Scientist: The target is a bacterial M67 family peptidase: MIEIPKNIYEEMISYVRSKLPNEACGILAGTDNCVKRIYKMRNVDESPESYLMDPHEQIRVMKDIRENDMKMLAIFHSHPYTPARPSEKDINMAFYDDVHYIIISFMTNIPDVKAFKIIEKTTTMEKIIIKD

The starting design is an antibody Fv: VH: DVQLQESGPSLVKPSQTLSLTCSVTGDSGSVYLWSWIRKFPGNRLEYMGYVNDGGSTHYNPSLKSRISITRDTSKNQYYLDLNSVTTEDTATYYCANTINGYWGQGTLVTVSA VL: DIVLTQSPATLSVTPGNSVSLSCRASQSVKSALHWYQQKSHESPRLLIKAAGYLQSGIPSRFSGSGSGTDFTLSINSVETEDFGMYFCQQVYSKNSTFGGGTKLEIK

Here is the predicted structure of the unmutated complex.
Amino acid sequence: MIEIPKNIYEEMISYVRSKLPNEACGILAGTDNCVKRIYKMRNVDESPESYLMDPHEQIRVMKDIRENDMKMLAIFHSHPYTPARPSEKDINMAFYDDVHYIIISFMTNIPDVKAFKIIEKTTTMEKIIIKD
Amino acid sequence: DVQLQESGPSLVKPSQTLSLTCSVTGDSGSVYLWSWIRKFPGNRLEYMGYVNDGGSTHYNPSLKSRISITRDTSKNQYYLDLNSVTTEDTATYYCANTINGYWGQGTLVTVSA
Amino acid sequence: DIVLTQSPATLSVTPGNSVSLSCRASQSVKSALHWYQQKSHESPRLLIKAAGYLQSGIPSRFSGSGSGTDFTLSINSVETEDFGMYFCQQVYSKNSTFGGGTKLEIK
């Protein structure tokens, strides 16, 4: 499971919405599965069906995470037109077994947000807890 | 539920600017992409462009020098300005959100001397 | 621009029969293709999002399939209210495009 403060959760939704119709992406970091910081990342693909986080930004973000005694807890991205489920590309590009993959779908009028663990191309749904 | 409604002139003279307004009512928070689309005589649809929630725009390259799409979030309205119109711009104009599938009723704009 | 070619231009059918409408893209749009119905004097109505996702309120006799460049809208047991124009739209590119349409009419 992953715990996300309400203000960070709302910031994540607002960010990915602001990038439509493209997919948007980023990183959530914190401790003990409790998110403390959001990193909004540039999607270098600039595409409605794929994302790739900017590698230079990713290096800087991973350094900042370590310097603040945090861990990368989640990688999030959006699906403008499809359900909140990992695509084949999402599964094939999931290189972190210990990270939650969060997908925000705009297929419905109210954004649908799901978290997954992806291990050896097998997906399992994970719980998101929004903290006030 | 979301309702979109176009308003503006039905007749515009050549060389003038066509200005249309889209008013969004109902659950306006469900509209994330603010698009204009037009339908020519003969049933050809053309995507004109959008403005998104972050204020970024994209315009159809065939219209890029003539088109502007802007938004007033305080009024839940967004606007189309199409400069230097010709009779070839005669069409039914729709405001739409093609992510969620919301379309206005459309407004016929005739460009004639 | 990504060109969408719809065929046939006109499809005549007797109510109760099933039909398939084709949309072909000039290059891959993956799954980013929508289907619309437009009846006379009405705005377009979204039927299918992202190739195969049937929209709420659309009868289950409508279905979509395909990916890449070849897409199909199927209507099982056509009803009289189904007659009208059908359009495909690709949303893969920021510069979205529409097909030329298929007119579904009574035989």

How does it sit?

Colleague: The structures and binding outcomes here are all computed, not measured. With each chain numbered sequentially, heavy-chain Tyr32 lies against target Arg17, Leu20, Phe106 and Pro111, and heavy-chain Asp53 forms a salt bridge with that arginine. Heavy-chain Ile99 and several light-chain residues surround target Tyr81, while CDR-L1 hydrogen-bonds to target Glu49.

Scientist: Is binding impaired by heavy-chain S30Y/H58Y with light-chain K30G?

Colleague: Yes, predicted binding is severely impaired. Originally, heavy-chain Ser30 grazes target Asn109, heavy-chain His58 has no steady contact, and light-chain Lys30 rests against target Glu49. The mutant cannot be placed reliably, so contacts don't explain the loss.

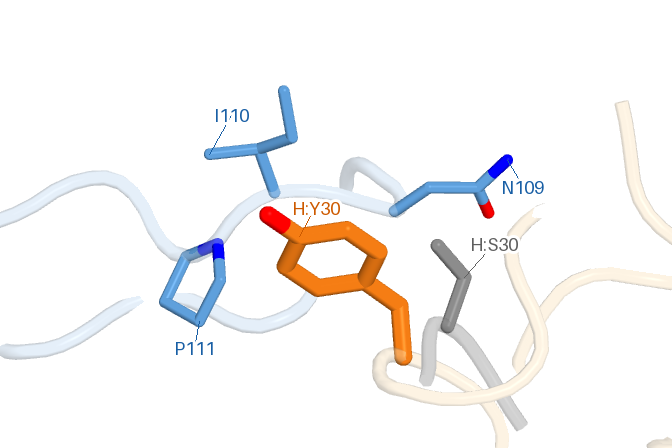
Heavy-chain S30Y, old side chain gray and new orange, with target Asn109, Ile110 and Pro111 in blue. Only one of the repeated predictions is pictured each time, with dashes for its possible hydrogen bonds; the text counts only contacts that most of the models share.

Scientist: Will heavy-chain S56D with light-chain K30G let the binder engage the target more strongly?

Colleague: Yes, more strongly in the prediction, making this the current lead. Heavy-chain Asp56 brushes target Ser18 and Lys19, where serine had no steady contact, and light-chain Gly30 largely withdraws from target Glu49. An acid near that lysine may help, but neither mutation is isolated.

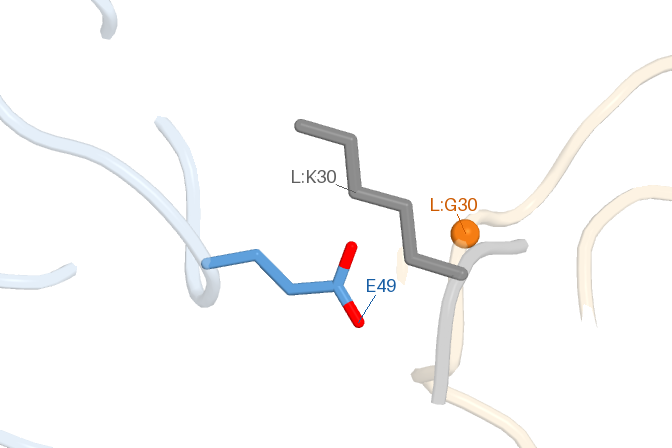
Light-chain K30G with target Glu49.

Scientist: Should I expect heavy-chain N100P with light-chain A50N to leave binding intact, or change it?

Colleague: Expect a change for the worse. Heavy-chain Asn100 skims target Phe106, Thr108 and Asn109, whereas proline reaches only Asn109. Light-chain residue 50 meets target Tyr81 either way. Proline may constrain CDR-H3 unfavorably.

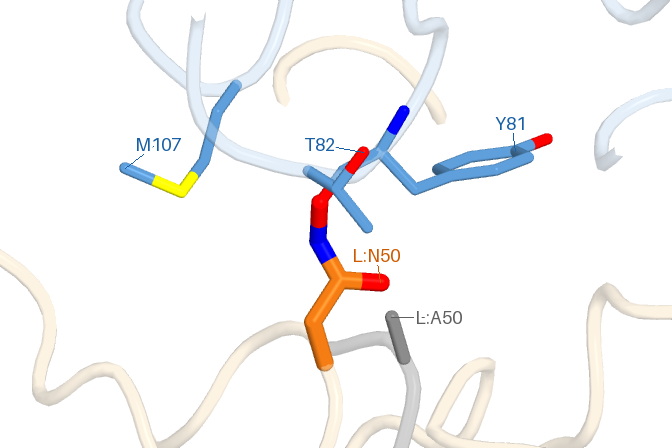
Light-chain A50N with target Tyr81, Thr82 and Met107.

Scientist: Before I order heavy-chain Y32M/G54D/I99N, tell me: does it hurt binding?

Colleague: Yes, predicted binding suffers badly, and no reliable pose emerges. In the current lead, heavy-chain Tyr32 contacts target Arg17, Gly54 grazes target Ser18, and Ile99 sits against target Leu20 and Tyr81. Removing an aromatic ring and making a hydrophobic contact polar could both be costly.

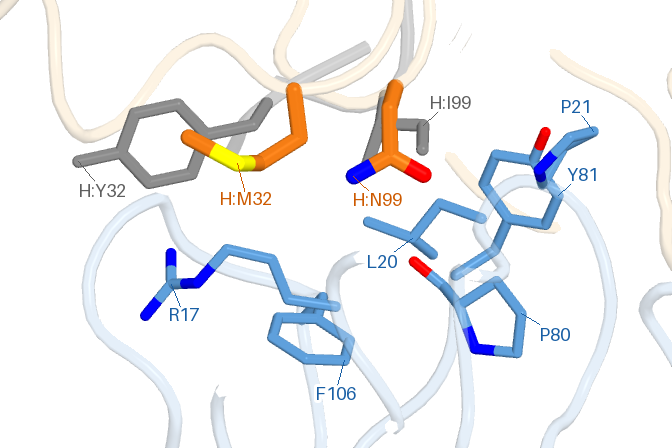
Heavy-chain Y32M/I99N with target Arg17, Leu20, Tyr81 and Phe106.

Scientist: How would heavy-chain S30D with light-chain G30L/S31I change the interaction?

Colleague: It is predicted to weaken greatly. Heavy-chain Asp30 makes fuller contact with target Asn109, and light-chain Leu30 still only grazes target Glu49. Light-chain Ile31 meets target Thr82, but the backbone hydrogen bonds from light-chain residues 31 and 32 to target Glu49 disappear, plausibly unmooring the loop.

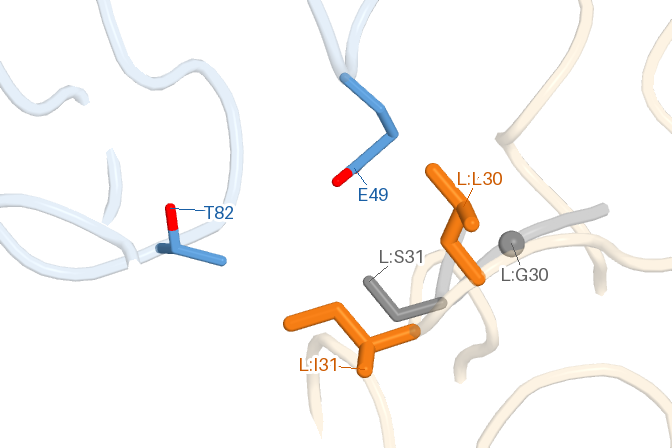
Light-chain G30L/S31I with target Glu49 and Thr82.

Scientist: Is binding impaired by heavy-chain G54E/Y102F?

Colleague: Yes, heavily, as modelled. Heavy-chain residue 54 goes from brushing target Ser18 to a salt bridge with target Lys19. However, heavy-chain Asp53 loses its packing against target Arg17, and Phe102, lacking a hydroxyl, touches target Asn109 without the former hydrogen bond. Those losses may outweigh the new charge pair.

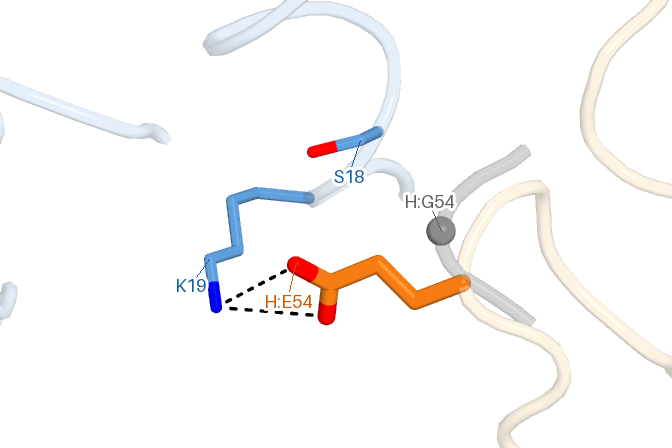
Heavy-chain G54E with target Ser18 and Lys19.

Scientist: Will heavy-chain G29S with light-chain V91L give stronger engagement?

Colleague: Yes, predicted binding is stronger, and this becomes the current lead. Heavy-chain residue 29, previously without steady contact, gains a backbone hydrogen bond to target Arg17, as does heavy-chain Val31. Heavy-chain Tyr32 adds one to the backbone of target Thr108. The larger light-chain Leu91 keeps valine's contact with target Tyr81, though light-chain Lys49 leaves that ring. Either mutation could be responsible.

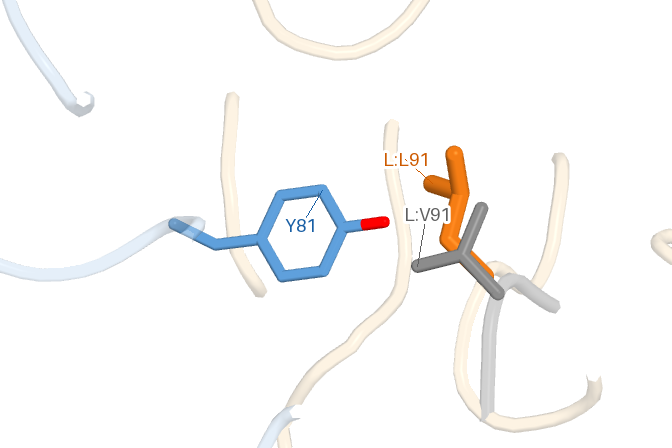
Light-chain V91L with target Tyr81.

Scientist: Should I expect heavy-chain S29G/N100V to preserve binding, or change it?

Colleague: Expect it to get much worse. The hydrogen bonds just gained by heavy-chain residues 29, 31 and 32 vanish, suggesting that Ser29 helps shape CDR-H1. Heavy-chain Val100, like asparagine, only skims the target loop around Thr108, but may share the blame.

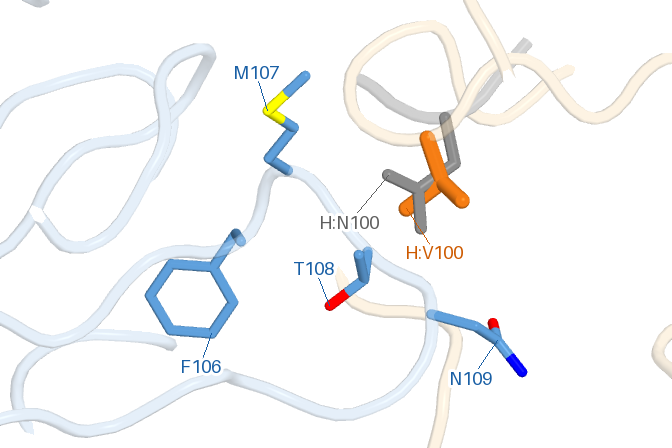
Heavy-chain N100V with target Phe106, Met107, Thr108 and Asn109.

Scientist: Before I put heavy-chain G55D/T98G with light-chain S96H on the order sheet, does it hurt binding?

Colleague: No, it is predicted to help, and these mutations join the current lead. Light-chain His96 rests against target Pro21, where serine had no steady contact. Heavy-chain residues 55 and 98 have no stable target contact before or after, yet heavy-chain Asn100 now hydrogen-bonds to the backbone of target Phe106 and Thr108. Perhaps glycine lets CDR-H3 settle differently.

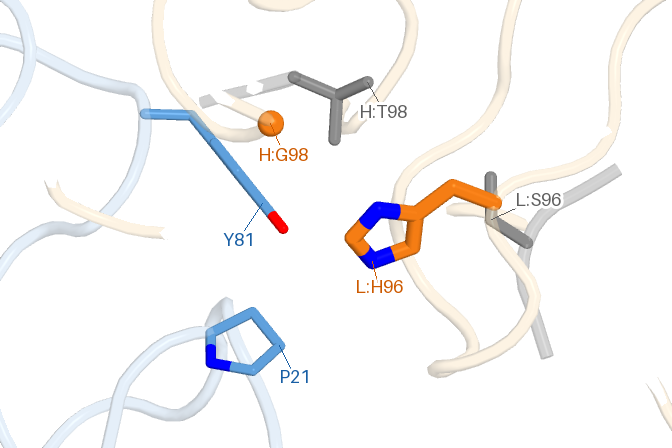
Light-chain S96H and heavy-chain T98G with target Pro21 and Tyr81.

Scientist: How would heavy-chain D56N with light-chain A32K/H96F change the interaction?

Colleague: It would sharply weaken the modelled interaction. Heavy-chain residue 56 still grazes target Ser18, and light-chain residue 96 still meets target Pro21. Light-chain Lys32 touches target Pro48, Glu49 and Tyr81 but loses alanine's backbone hydrogen bond to Glu49, and light-chain Ser31 loses a bond there too. Despite its complementary charge, lysine may be too bulky.

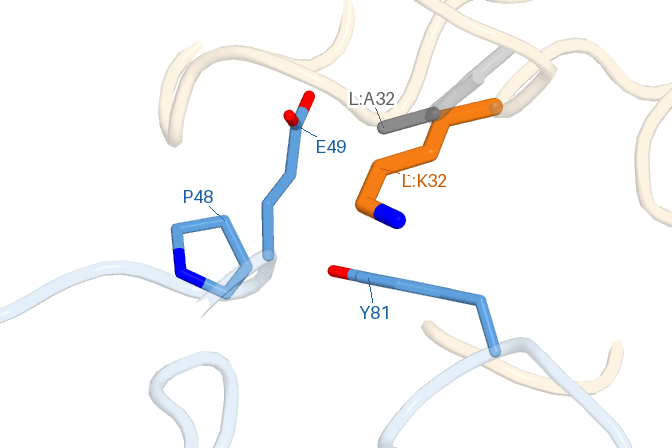
Light-chain A32K with target Pro48, Glu49 and Tyr81.

Scientist: Is binding impaired by heavy-chain D53V with light-chain Y53F?

Colleague: Yes, computed binding is impaired. Heavy-chain Val53 still touches target Arg17 but cannot form the salt bridge, and heavy-chain Asn100 loses its bonds to the target backbone. Light-chain Phe53 retains tyrosine's contacts with target Pro83 and Met107, so the missing charge seems the likelier cause.

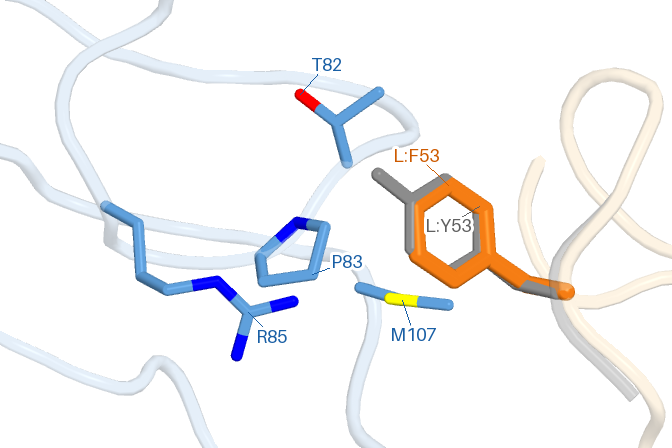
Light-chain Y53F with target Thr82, Pro83, Arg85 and Met107.

Scientist: Will heavy-chain I99M with light-chain Y53I let the binder hold on more strongly?

Colleague: No, far less strongly, by prediction. Heavy-chain Met99 keeps target Leu20 and Tyr81 but trades Pro21 for Pro80. Light-chain Ile53 keeps target Met107 and loses Pro83, while heavy-chain Asn100 loses its bonds to the target backbone. Shape appears to matter beyond hydrophobicity.

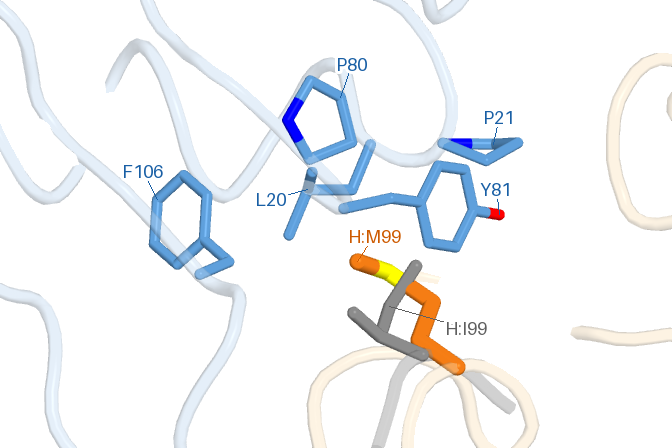
Heavy-chain I99M with target Leu20, Pro21, Pro80 and Tyr81.

Scientist: Should I expect heavy-chain Y50L with light-chain G30D/Y92D to leave binding intact, or change it?

Colleague: Expect a large change for the worse. Heavy-chain Leu50 preserves contact with target Pro21. Light-chain Tyr92 had lain against target Pro48 and Glu49, and now both new aspartates sit near that glutamate. Repulsion probably contributes, even though light-chain Asp30 gains a salt bridge with target Lys89.

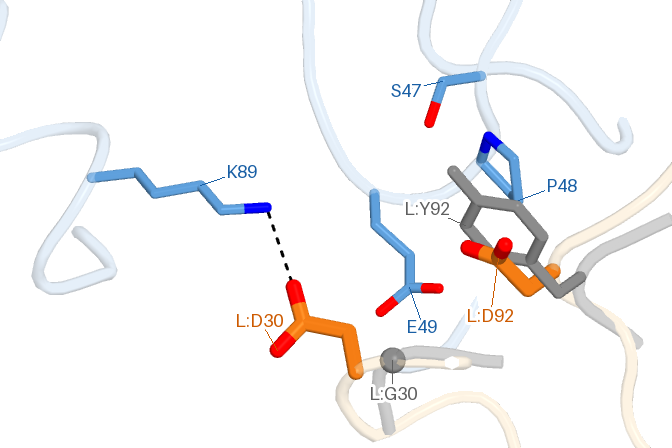
Light-chain G30D/Y92D with target Pro48, Glu49 and Lys89.

Scientist: Before I order heavy-chain G54H with light-chain K49W/K94N, does it hurt binding?

Colleague: Yes, modelled binding suffers greatly. Heavy-chain residue 54 and light-chain residue 94 remain marginal contacts. Light-chain Trp49 spreads across target Tyr81, Thr82, Pro83 and Met107 but gives up lysine's hydrogen bond to the Met107 backbone. Heavy-chain Tyr32 and Asn100 also lose bonds to the target backbone, which the added packing apparently cannot replace.

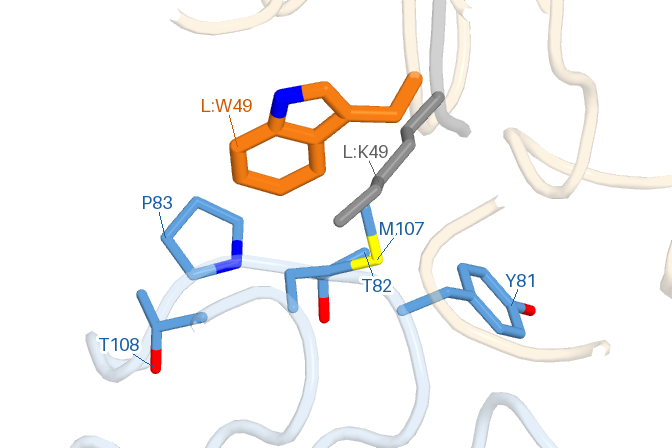
Light-chain K49W with target Tyr81, Thr82, Pro83 and Met107.

Scientist: How would heavy-chain N100Q with light-chain H96S change the interaction?

Colleague: The prediction is that it would weaken it. Heavy-chain Gln100 keeps asparagine's bonds and adds one to the backbone of target Met107, but heavy-chain Tyr32 and Tyr102 lose contacts with target Asn109. Light-chain Ser96 gives up histidine's contact with target Pro21. Either loss could matter.

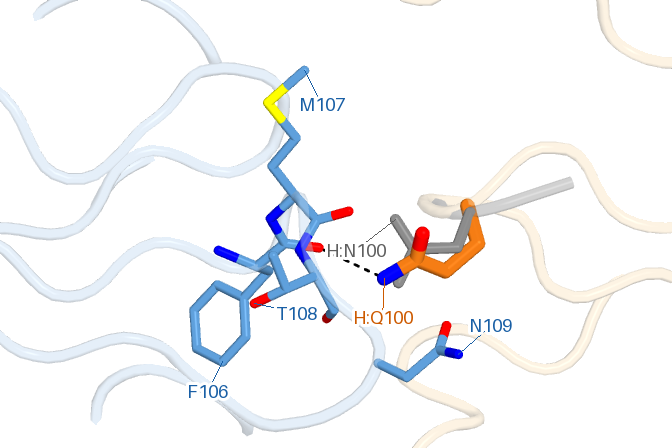
Heavy-chain N100Q with target Phe106, Met107, Thr108 and Asn109.

Scientist: Is binding impaired by heavy-chain I99F/N100K?

Colleague: Yes, predicted binding falls steeply. Heavy-chain Phe99 adds target Pro80 to isoleucine's contacts, and Lys100 bonds to the target backbone at Thr108 and Asn109 instead of Phe106 and Thr108. Heavy-chain Val31 and Tyr32 lose hydrogen bonds to target Arg17 and Thr108, respectively, so the larger side chains may disturb CDR-H1.

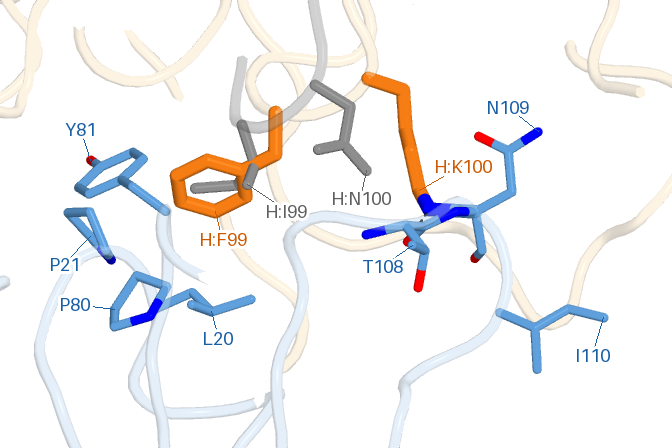
Heavy-chain I99F/N100K with target Leu20, Pro80, Tyr81, Thr108 and Asn109.

Scientist: Which design comes out best overall?

Colleague: The one carrying heavy-chain G29S/G55D/S56D/T98G and light-chain K30G/V91L/S96H. It has a confidently modelled interface and is predicted to bind far better than the start.

Its sequence is: VH: DVQLQESGPSLVKPSQTLSLTCSVTGDSSSVYLWSWIRKFPGNRLEYMGYVNDGDDTHYNPSLKSRISITRDTSKNQYYLDLNSVTTEDTATYYCANGINGYWGQGTLVTVSA VL: DIVLTQSPATLSVTPGNSVSLSCRASQSVGSALHWYQQKSHESPRLLIKAAGYLQSGIPSRFSGSGSGTDFTLSINSVETEDFGMYFCQQLYSKNHTFGGGTKLEIK

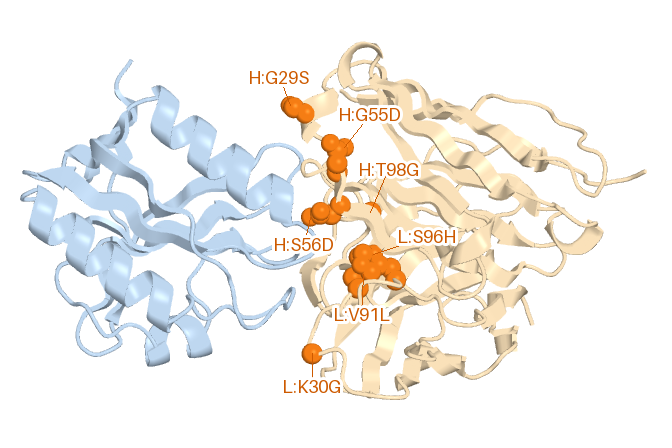
The final complex, target pale blue and binder pale orange, with side chains that differ from the start as orange spheres.

Scientist: What does this target want from a binder?

Colleague: The mutations come in groups, so individual preferences are inferred. On the heavy chain, the predictions favor Ser29 and aromatic Tyr32 in CDR-H1, acidic Asp53 against target Arg17, and branched, hydrophobic Ile99 against target Leu20, Pro21 and Tyr81. The compact amide of heavy-chain Asn100 and the hydroxyl-bearing Tyr102 suit the target loop from Phe106 to Asn109.

On the light chain, they favor small residues at 30 to 32, preserving backbone hydrogen bonds to target Glu49, and Lys49 bonding to the backbone of target Met107. Light-chain Leu91 covers target Tyr81, while rings at light-chain 53, 92 and 96 meet target Pro83, Pro48 and Pro21, respectively.

They disfavor acids near target Glu49, bulk in that stretch of CDR-L1, and mutants replacing heavy-chain Gly54, Ile99 or Asn100. Above all, they argue against adding contacts at the expense of existing backbone hydrogen bonds.